Interviewer: What is the target?

Designer: Lactoylglutathione lyase from Enterobacterales, an enzyme that helps detoxify methylglyoxal. The site spans a helix, nearby strands and their adjoining loops.

Interviewer: The target sequence is: MRIAHIMLRVSNLTRSIKFYTEILNMDLLICKDFPNGKFTIAYVGYGGEFDGALIELTHNWEITEYEIGNGFGHIAIYTEDVFAICDKIILNGGNVVRMPGPKKYGETIIAFATDPDGYQIEFVEYKKTHSINRLNN

The starting binder, a nanobody, is: QVQLQESGGGLVQAGGSLRLSCAASGSGVRMLLVTWYRQAPGKQREWVATMVSERSKEYASSVEGRFTLSRDNAKNTVYLQMNSLKPEDTAVYYCNLFWNRRDYWGQGTQVTVSS

Folding the sequences together gives this model.
Amino acid sequence: MRIAHIMLRVSNLTRSIKFYTEILNMDLLICKDFPNGKFTIAYVGYGGEFDGALIELTHNWEITEYEIGNGFGHIAIYTEDVFAICDKIILNGGNVVRMPGPKKYGETIIAFATDPDGYQIEFVEYKKTHSINRLNN
Amino acid sequence: QVQLQESGGGLVQAGGSLRLSCAASGSGVRMLLVTWYRQAPGKQREWVATMVSERSKEYASSVEGRFTLSRDNAKNTVYLQMNSLKPEDTAVYYCNLFWNRRDYWGQGTQVTVSS
């Protein structure tokens, strides 16, 4: 079993797609209108449909805003350079709510940003495996 | 290789209409996330419109109600229908495709609106 996707309701689908694709460098895999239900669905992700979990962006037509509430945490994304992605978000008018730095209880670099609807995204430093991992086997 | 070609620019009187085309060629290319920009001489490039589906289109406030996006998937082509043209619409119009984690740009097409 694997996670297929996580769904986010978004108030402006084009805006959200541009954030996840052009800024966060995901692919747009599917974008389909459902006129009978008056909604549009897009899938974005870092690979094909079977290469990891996707984000489903769902827009109900005529809904211009959502209330996220206090129960949503965040989606976490691995990146090799947390500083670079935060700079890109800021340059493109996005919102970084916690600047890159080490975690409170570790040395891993993290940051937090919000997507266009206010959904929190954690960026977590990930470095490719090398000789250090061999020593930890 | 993915290539974009804009066409349909030209000289038109104020109040007139033009239809710009952006056609993509290349193996497996899909015209899902397409954006039009324009650049007048001595000015910065300006966002004009973005299309991701027939129901999901965004327009700059300066063109909303006058410009309309459409797509022909069989031809891998996006159209920008420009009505009620004004002299301030004079620019080189550029098509952008974001696909396979890359930006693809056309060479641009000149639109000139005479008063």
């Amino acid at each position: 079993m694997r996670i297929a996707h996580i769904m986010l309701r978004v108030s402006n689908l084009t805006r959200s797609i541009k954030f996840y694709t052009e800024i966060l460098n995901m692919d747009l895999l599917i974008c389909k209108d459902f006129p009978n239900g008056k909604f549009t669905i897009a899938y974005v992700g870092y690979g094909g449909e079977f290469d990891g979990a996707l984000i489903e962006l769902t827009h109900n037509w005529e809904i211009t805003e959502y209330e996220i509430g206090n129960g949503f945490g965040h989606i976490a994304i691995y990146t090799e350079d947390v500083f670079a992605i935060c700079d890109k978000i800021i340059l493109n008018g996005g919102n970084v709510v916690r600047m890159p730095g080490p975690k409170k209880y570790g040395e891993t670099i993290i940051a937090f940003a919000t997507d266009p609807d206010g959904y929190q995204i954690e960026f977590v430093e990930y470095k490719k495996t090398h000789s250090i991992n061999r020593l930890n086997n | 290789q993915v290539q974009l070609q804009e066409s349909g620019g030209g000289l038109v009187q104020a109040g007139g209409s033009l239809r710009l085309s952006c056609a993509a060629s290349g193996s497996g290319v899909r015209m899902l996330l397409v954006t039009w920009y324009r650049q007048a001489p001595g000015k910065q490039r300006e966002w004009v419109a973005t299309m991701v589906s027939e129901r999901s289109k965004e327009y700059a406030s300066s063109v909303e109600g006058r410009f309309t996006l459409s797509r022909d998937n069989a031809k891998n082509t996006v159209y920008l229908q420009m009505n009620s043209l004004k002299p301030e619409d004079t620019a080189v119009y550029y098509c952008n495709l974001f696909w396979n984690r890359r930006d693809y740009w056309g060479q641009g097409t000149q639109v000139t609106v005479s008063s």

How should we read what follows?

Designer: Every structure and outcome here is a model's prediction, plausible but untested by experiment. Numbering runs sequentially along each chain, without an antibody scheme. Replacements are always in the binder, and each round is compared with the current lead, initially the starting design.

Interviewer: We begin in CDR2, with p.Ser53Gly and p.Glu58Phe. What happens?

Designer: The variant ranks far lower, and the model cannot place it reliably. Ser53 hydrogen-bonds to the target's Asp33, while Glu58 bonds to the target's Asn12 and rests against its Thr14. Neither new side chain can make such bonds, so either loss could matter.

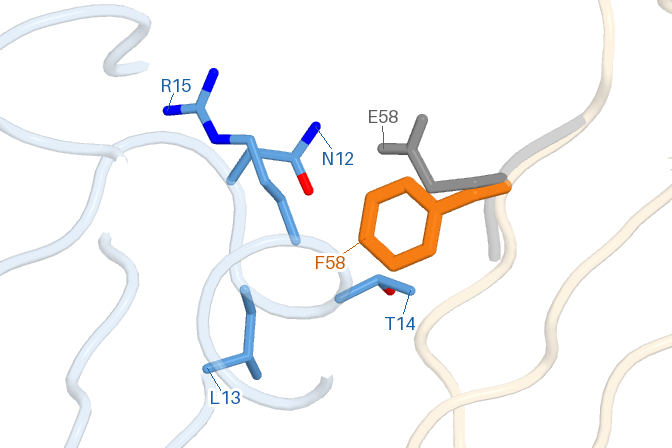
p.Glu58Phe overlaid on the earlier pose near target Asn12 and Thr14, with the old side chain gray, the new orange and target residues blue. The close-ups each come from a single predicted structure, whose polar contacts are dashed; only those that persist from model to model count as bonds in the text.

Interviewer: And p.Val52Ser in CDR2 with p.Phe98His in CDR3?

Designer: This pair ranks far lower, with no dependable docking. Val52 lies against the target's Ile17 and Cys31, and Phe98 against its Thr21 and Glu22. Both replacements are smaller and more polar, probably weakening the hydrophobic contact.

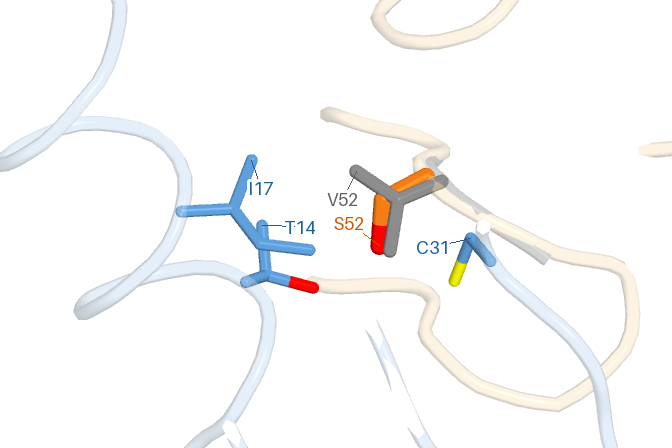
p.Val52Ser overlaid on the earlier pose, with target Thr14, Ile17 and Cys31.

Interviewer: What about p.Thr50Leu and p.Lys57Glu, both in CDR2?

Designer: Far lower in rank, and the binding position is uncertain. Thr50 touches the target's Thr14 and Lys18 and hydrogen-bonds to the lysine, which leucine's side chain cannot do. Lys57 only grazes the target, though reversing its charge may also contribute.

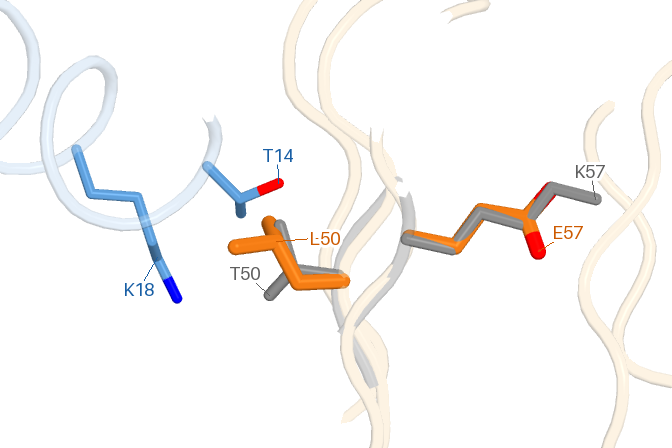
p.Thr50Leu and p.Lys57Glu overlaid on the earlier pose, with target Thr14 and Lys18.

Interviewer: How do p.Arg55His in CDR2 and p.Arg101Gln in CDR3 fare?

Designer: They rank far lower, leaving no trustworthy complex. Arg55 lies against the target's Asp33 and Trp61. Arg101 forms a salt bridge with the target's Asp27 and touches its Asn25 and Tyr46. Neutral glutamine cannot keep that bridge, but this round cannot separate the replacements.

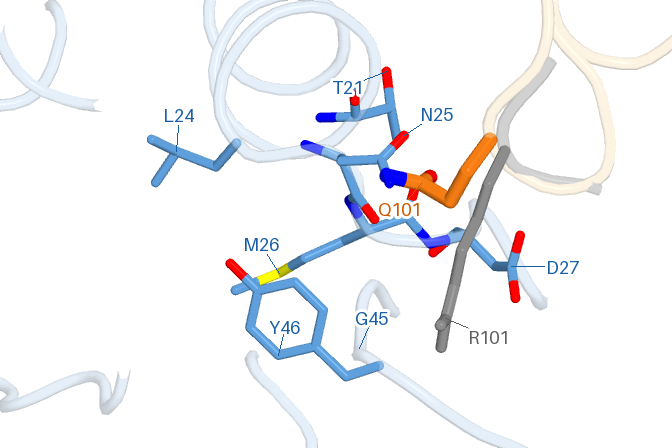
p.Arg101Gln overlaid on the earlier pose, with target Asn25, Asp27 and Tyr46.

Interviewer: Next come p.Val52Leu and p.Ser56Asp in CDR2.

Designer: The result ranks far lower and has no settled pose. Leucine stays hydrophobic but may fit poorly where valine meets the target's Ile17 and Cys31. Aspartate brings charge to where Ser56 skims the target's Leu13, Thr14 and Thr40, which could also be costly.

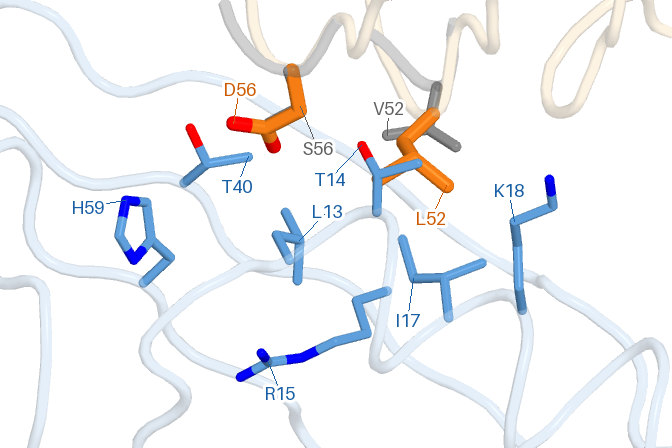
p.Val52Leu and p.Ser56Asp overlaid on the earlier pose, with target Leu13, Ile17 and Thr40.

Interviewer: What do p.Arg55Gly and p.Arg101Ser do?

Designer: They rank far lower, and the docking is again unreliable. Glycine has no side chain to lay against the target's Trp61, and serine lacks arginine's charge and reach near the target's Asp27. Both ends of the interface probably suffer.

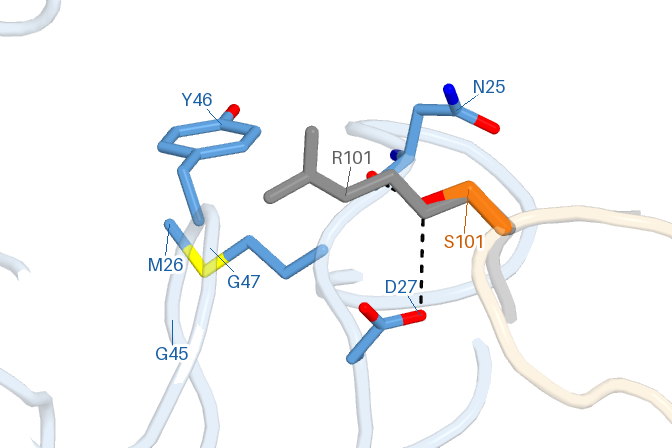
p.Arg101Ser, with target Asn25, Asp27 and Tyr46.

Interviewer: And p.Leu32Ile in CDR1 with p.Arg101Gly?

Designer: That design ranks far lower, without a credible placement. Leu32 rests against the target's Leu28, and isoleucine branches differently there. Glycine removes all of Arg101's side-chain contacts, the larger chemical change, although the cause remains open.

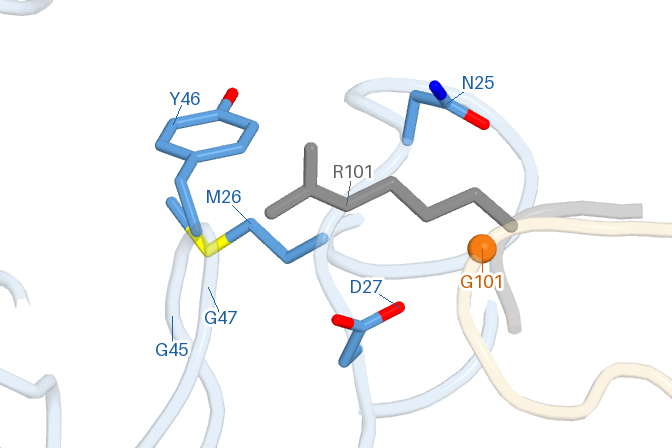
p.Arg101Gly, with target Asn25, Asp27 and Tyr46.

Interviewer: What follows from p.Ser53Thr with p.Arg101Ser?

Designer: A far lower rank. Thr53 keeps the hydrogen bond to the target's Asp33 and adds contact with its Cys31. Ser101 hydrogen-bonds to the target's Asp27 and Asn25 backbone, but the salt bridge and the contact with target Tyr46 disappear. The new bonds apparently do not compensate.

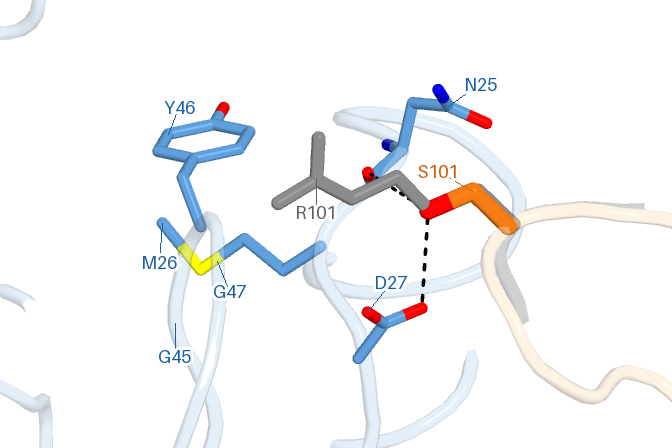
p.Arg101Ser, with target Asn25, Met26, Asp27 and Tyr46.

Interviewer: How about p.Ser56Asn and p.Glu58Asp in CDR2?

Designer: This variant ranks higher and becomes the current lead. Where serine made glancing contact, Asn56 settles against the target's Leu13 and Thr40 and hydrogen-bonds to Thr40. The binder's Val52 also reaches that Leu13. The shorter Asp58 stays against the target's Thr14 but loses the bond to its Asn12. The amide's fuller fit is a plausible explanation, though neither replacement appears alone.

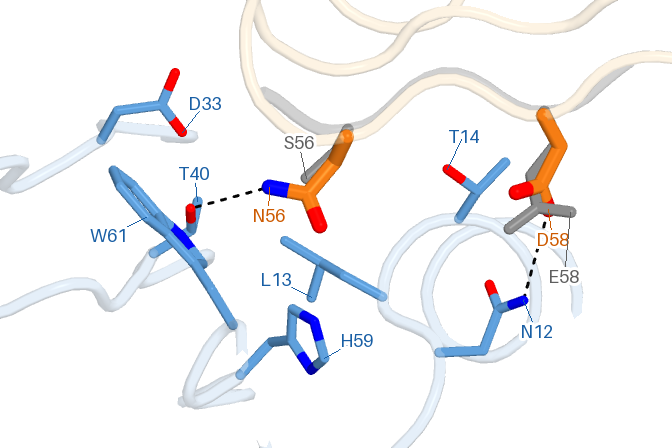
p.Ser56Asn and p.Glu58Asp, with target Asn12, Leu13, Thr14 and Thr40.

Interviewer: From there, p.Lys57Tyr and p.Phe98Leu?

Designer: The rank is far lower, and the binder shifts. Tyr57 gains a backbone hydrogen bond to the target's Thr14, but Leu98 touches the target's Thr21 without reaching its Glu22. The binder's Val52 and Arg101 also lose contacts. Leucine may cover this part of the helix less well than a ring.

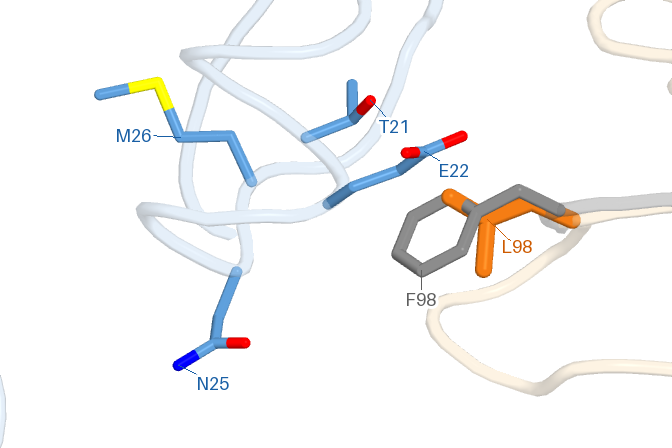
p.Phe98Leu, with target Thr21 and Glu22.

Interviewer: What of p.Arg55His with p.Asn100Arg in CDR3?

Designer: The pair ranks higher, and both carry forward. His55 preserves the backbone bond to the target's Asp33 and still lies against that residue and its Trp61. Arg100, like the asparagine, only brushes the target's Asp27. The contacts don't explain the gain, though a positive charge near that aspartate might help. Histidine's acceptance here suggests that p.Arg101Gln was the trouble in their earlier pairing.

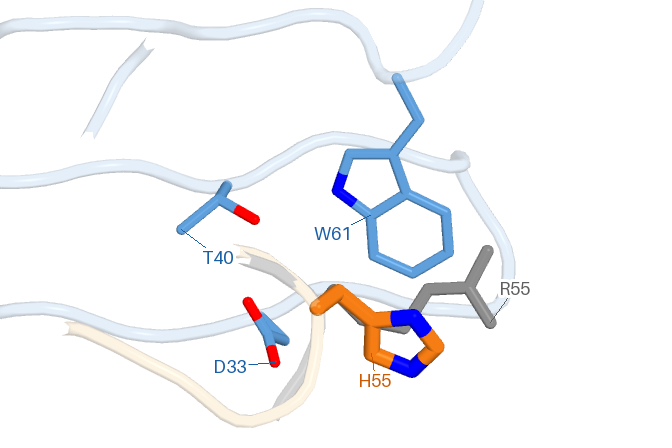
p.Arg55His, with target Asp33, Thr40 and Trp61.

Interviewer: Now p.Leu32Glu and p.Arg101Glu?

Designer: Together they rank far lower. Glu32 largely loses leucine's contact with the target's Leu28. In the current lead, Arg101 lies against the target's Asn25 and Asp27 and bonds to the Asn25 backbone. Glu101 instead makes a backbone bond to Asp27 while placing negative charge beside it, probably causing repulsion.

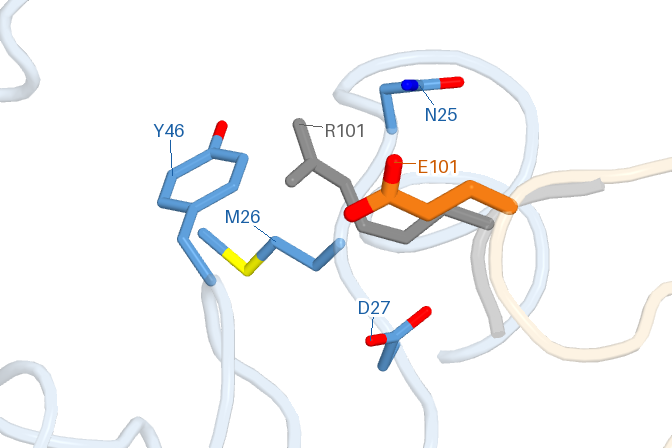
p.Arg101Glu, with target Asn25 and Asp27.

Interviewer: And p.Phe98Trp with p.Arg101Gly, both in CDR3?

Designer: The rank is about level, so the current lead stays. Trp98 keeps the contacts with the target's Thr21 and Glu22, reaches its Asn25 and hydrogen-bonds to its Met26 backbone. Gly101 offers only a backbone bond to the target's Asp27. Elsewhere, the binder's Thr50 gains contact and its Asn56 loses some. Tryptophan's gains may offset the missing arginine.

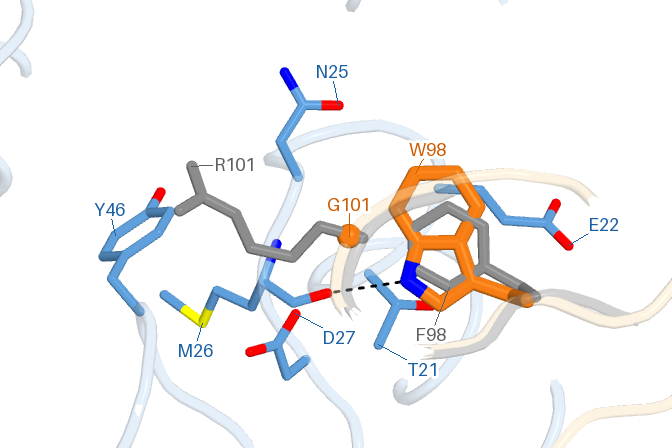
p.Phe98Trp and p.Arg101Gly, with target Thr21, Glu22, Asn25, Met26 and Asp27.

Interviewer: Where do p.His55Gly and p.Asn56Lys land?

Designer: They rank far lower, and no convincing complex emerges. Glycine removes the ring lying against the target's Trp61. Lysine is long and charged, so it may not fit where Asn56 meets the target's Leu13 and Thr40.

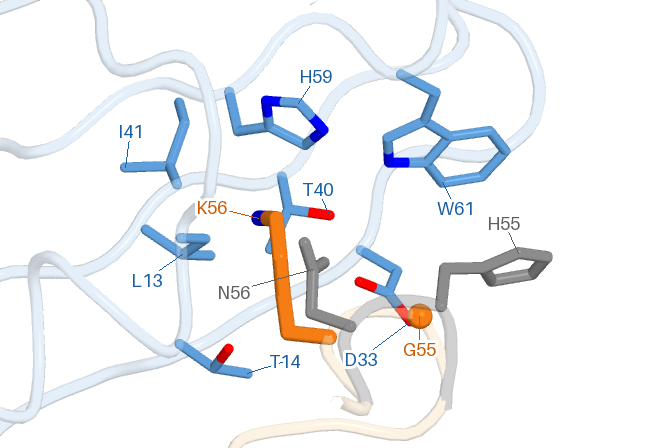
p.His55Gly and p.Asn56Lys overlaid on the earlier pose, with target Leu13, Asp33, Thr40 and Trp61.

Interviewer: What about p.Leu32Phe and p.Phe98Tyr?

Designer: This design ranks lower. Phe32 spreads along the target's strand from Leu28 to Cys31, and Tyr98 hydrogen-bonds to the target's Thr21 and Met26 backbones. However, the binder's Arg30 loses its bond to the target's Leu29 backbone, and Asn56 no longer nestles against target Thr40. The added bulk may disturb existing contacts.

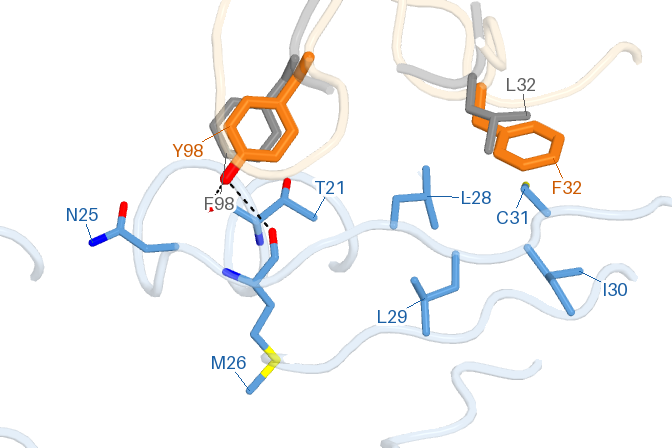
p.Leu32Phe and p.Phe98Tyr, with target Thr21, Met26, Leu28, Leu29 and Cys31.

Interviewer: Then p.Thr35Ile in CDR1 with p.Ser53Gly?

Designer: Far lower in rank, with the placement in doubt. Thr35 sits at the fringe of the target's Lys18 and Glu22, charged neighbors that may not suit isoleucine. Glycine again removes the hydroxyl that bonds to the target's Asp33, making that loss a recurring suspect.

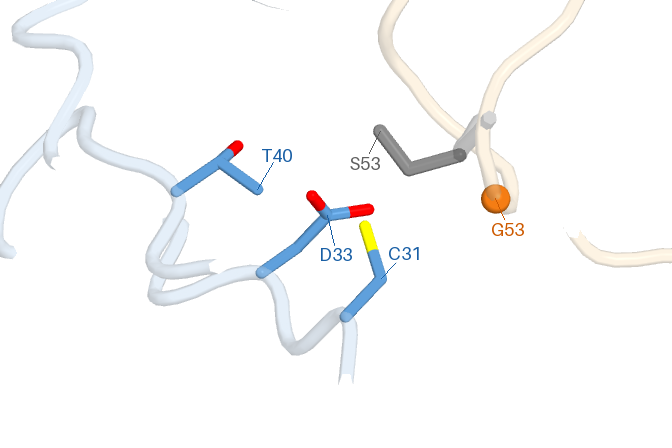
p.Ser53Gly overlaid on the earlier pose, with target Cys31, Asp33 and Thr40.

Interviewer: How do p.Phe98Trp and p.Asp103Ser in CDR3 compare?

Designer: They rank higher and join the current lead. Trp98 again covers the target's Thr21, Glu22 and Asn25 and bonds to its Met26 backbone, as an indole NH can and phenylalanine's ring cannot. Asp103 was close to the target's like-charged Glu22, whereas Ser103 makes no lasting contact. Better coverage and less repulsion may both help, with Arg101 retained this time.

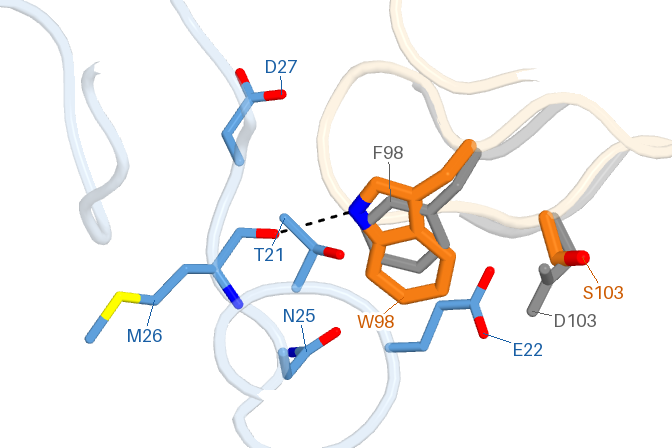
p.Phe98Trp and p.Asp103Ser, with target Thr21, Glu22, Asn25 and Met26.

Interviewer: And p.Trp98His with p.Arg101Ala?

Designer: The variant ranks lower, so neither is kept. His98 still touches the target's Thr21 and Glu22 but misses its Asn25 and Met26. Ala101 makes only a backbone bond to the target's Asp27, while the binder's Arg100 loses its own. Both side chains seem too short to maintain the lead's contacts.

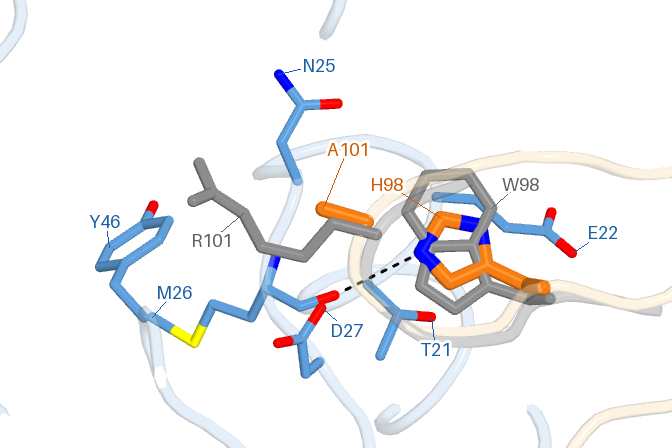
p.Trp98His and p.Arg101Ala, with target Thr21, Glu22, Asn25, Met26 and Asp27.

Interviewer: Which design comes out best overall?

Designer: The one carrying p.Arg55His, p.Ser56Asn, p.Glu58Asp, p.Phe98Trp, p.Asn100Arg and p.Asp103Ser. It ranks far higher than the start, with a confidently predicted interface.

Its sequence is: QVQLQESGGGLVQAGGSLRLSCAASGSGVRMLLVTWYRQAPGKQREWVATMVSEHNKDYASSVEGRFTLSRDNAKNTVYLQMNSLKPEDTAVYYCNLWWRRRSYWGQGTQVTVSS

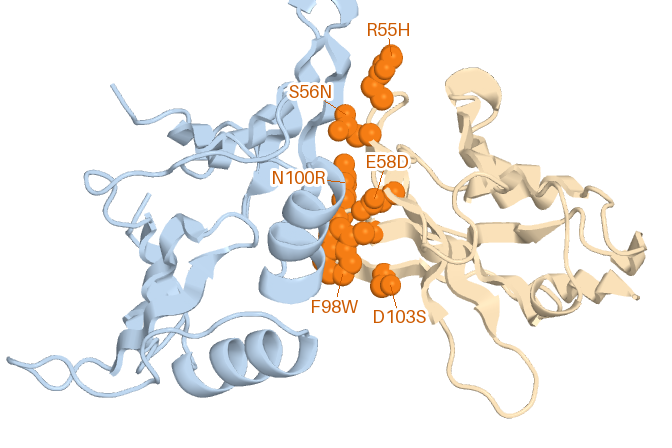
The final complex, with the target pale blue, the binder pale orange and side chains that differ from the start as orange spheres.

Interviewer: What does this target want from a binder?

Designer: Because the replacements came in pairs, individual preferences are inferences. In CDR2, the predictions favor small hydroxyl side chains, Thr50 and Ser53, for the target's Lys18 and Asp33, and compact, hydrophobic Val52 against its Ile17 and Cys31. They favor a substantial side chain such as His55 against the target's Trp61, and the neutral amide of Asn56 at its Leu13 and Thr40. Asp58 sits by the target's Thr14 and, in the final model, bonds to its Asn12.

In CDR3, they favor Trp98, a large ring that also donates a hydrogen bond to the target's Met26 backbone, alongside Arg100 and Arg101 near its Asp27 and a neutral residue at binder position 103. In CDR1, Leu32 and Leu33 cover the target's Leu28 and Ile17, while Arg30 bonds to its Leu29 backbone.

The predictions argue against negative charge near the target's Glu22 or Asp27, glycine at binder positions 53 or 55, a charged residue at 56, and shrinking 98 or 101. Extra contacts are also best avoided when they come at the expense of those already holding the interface.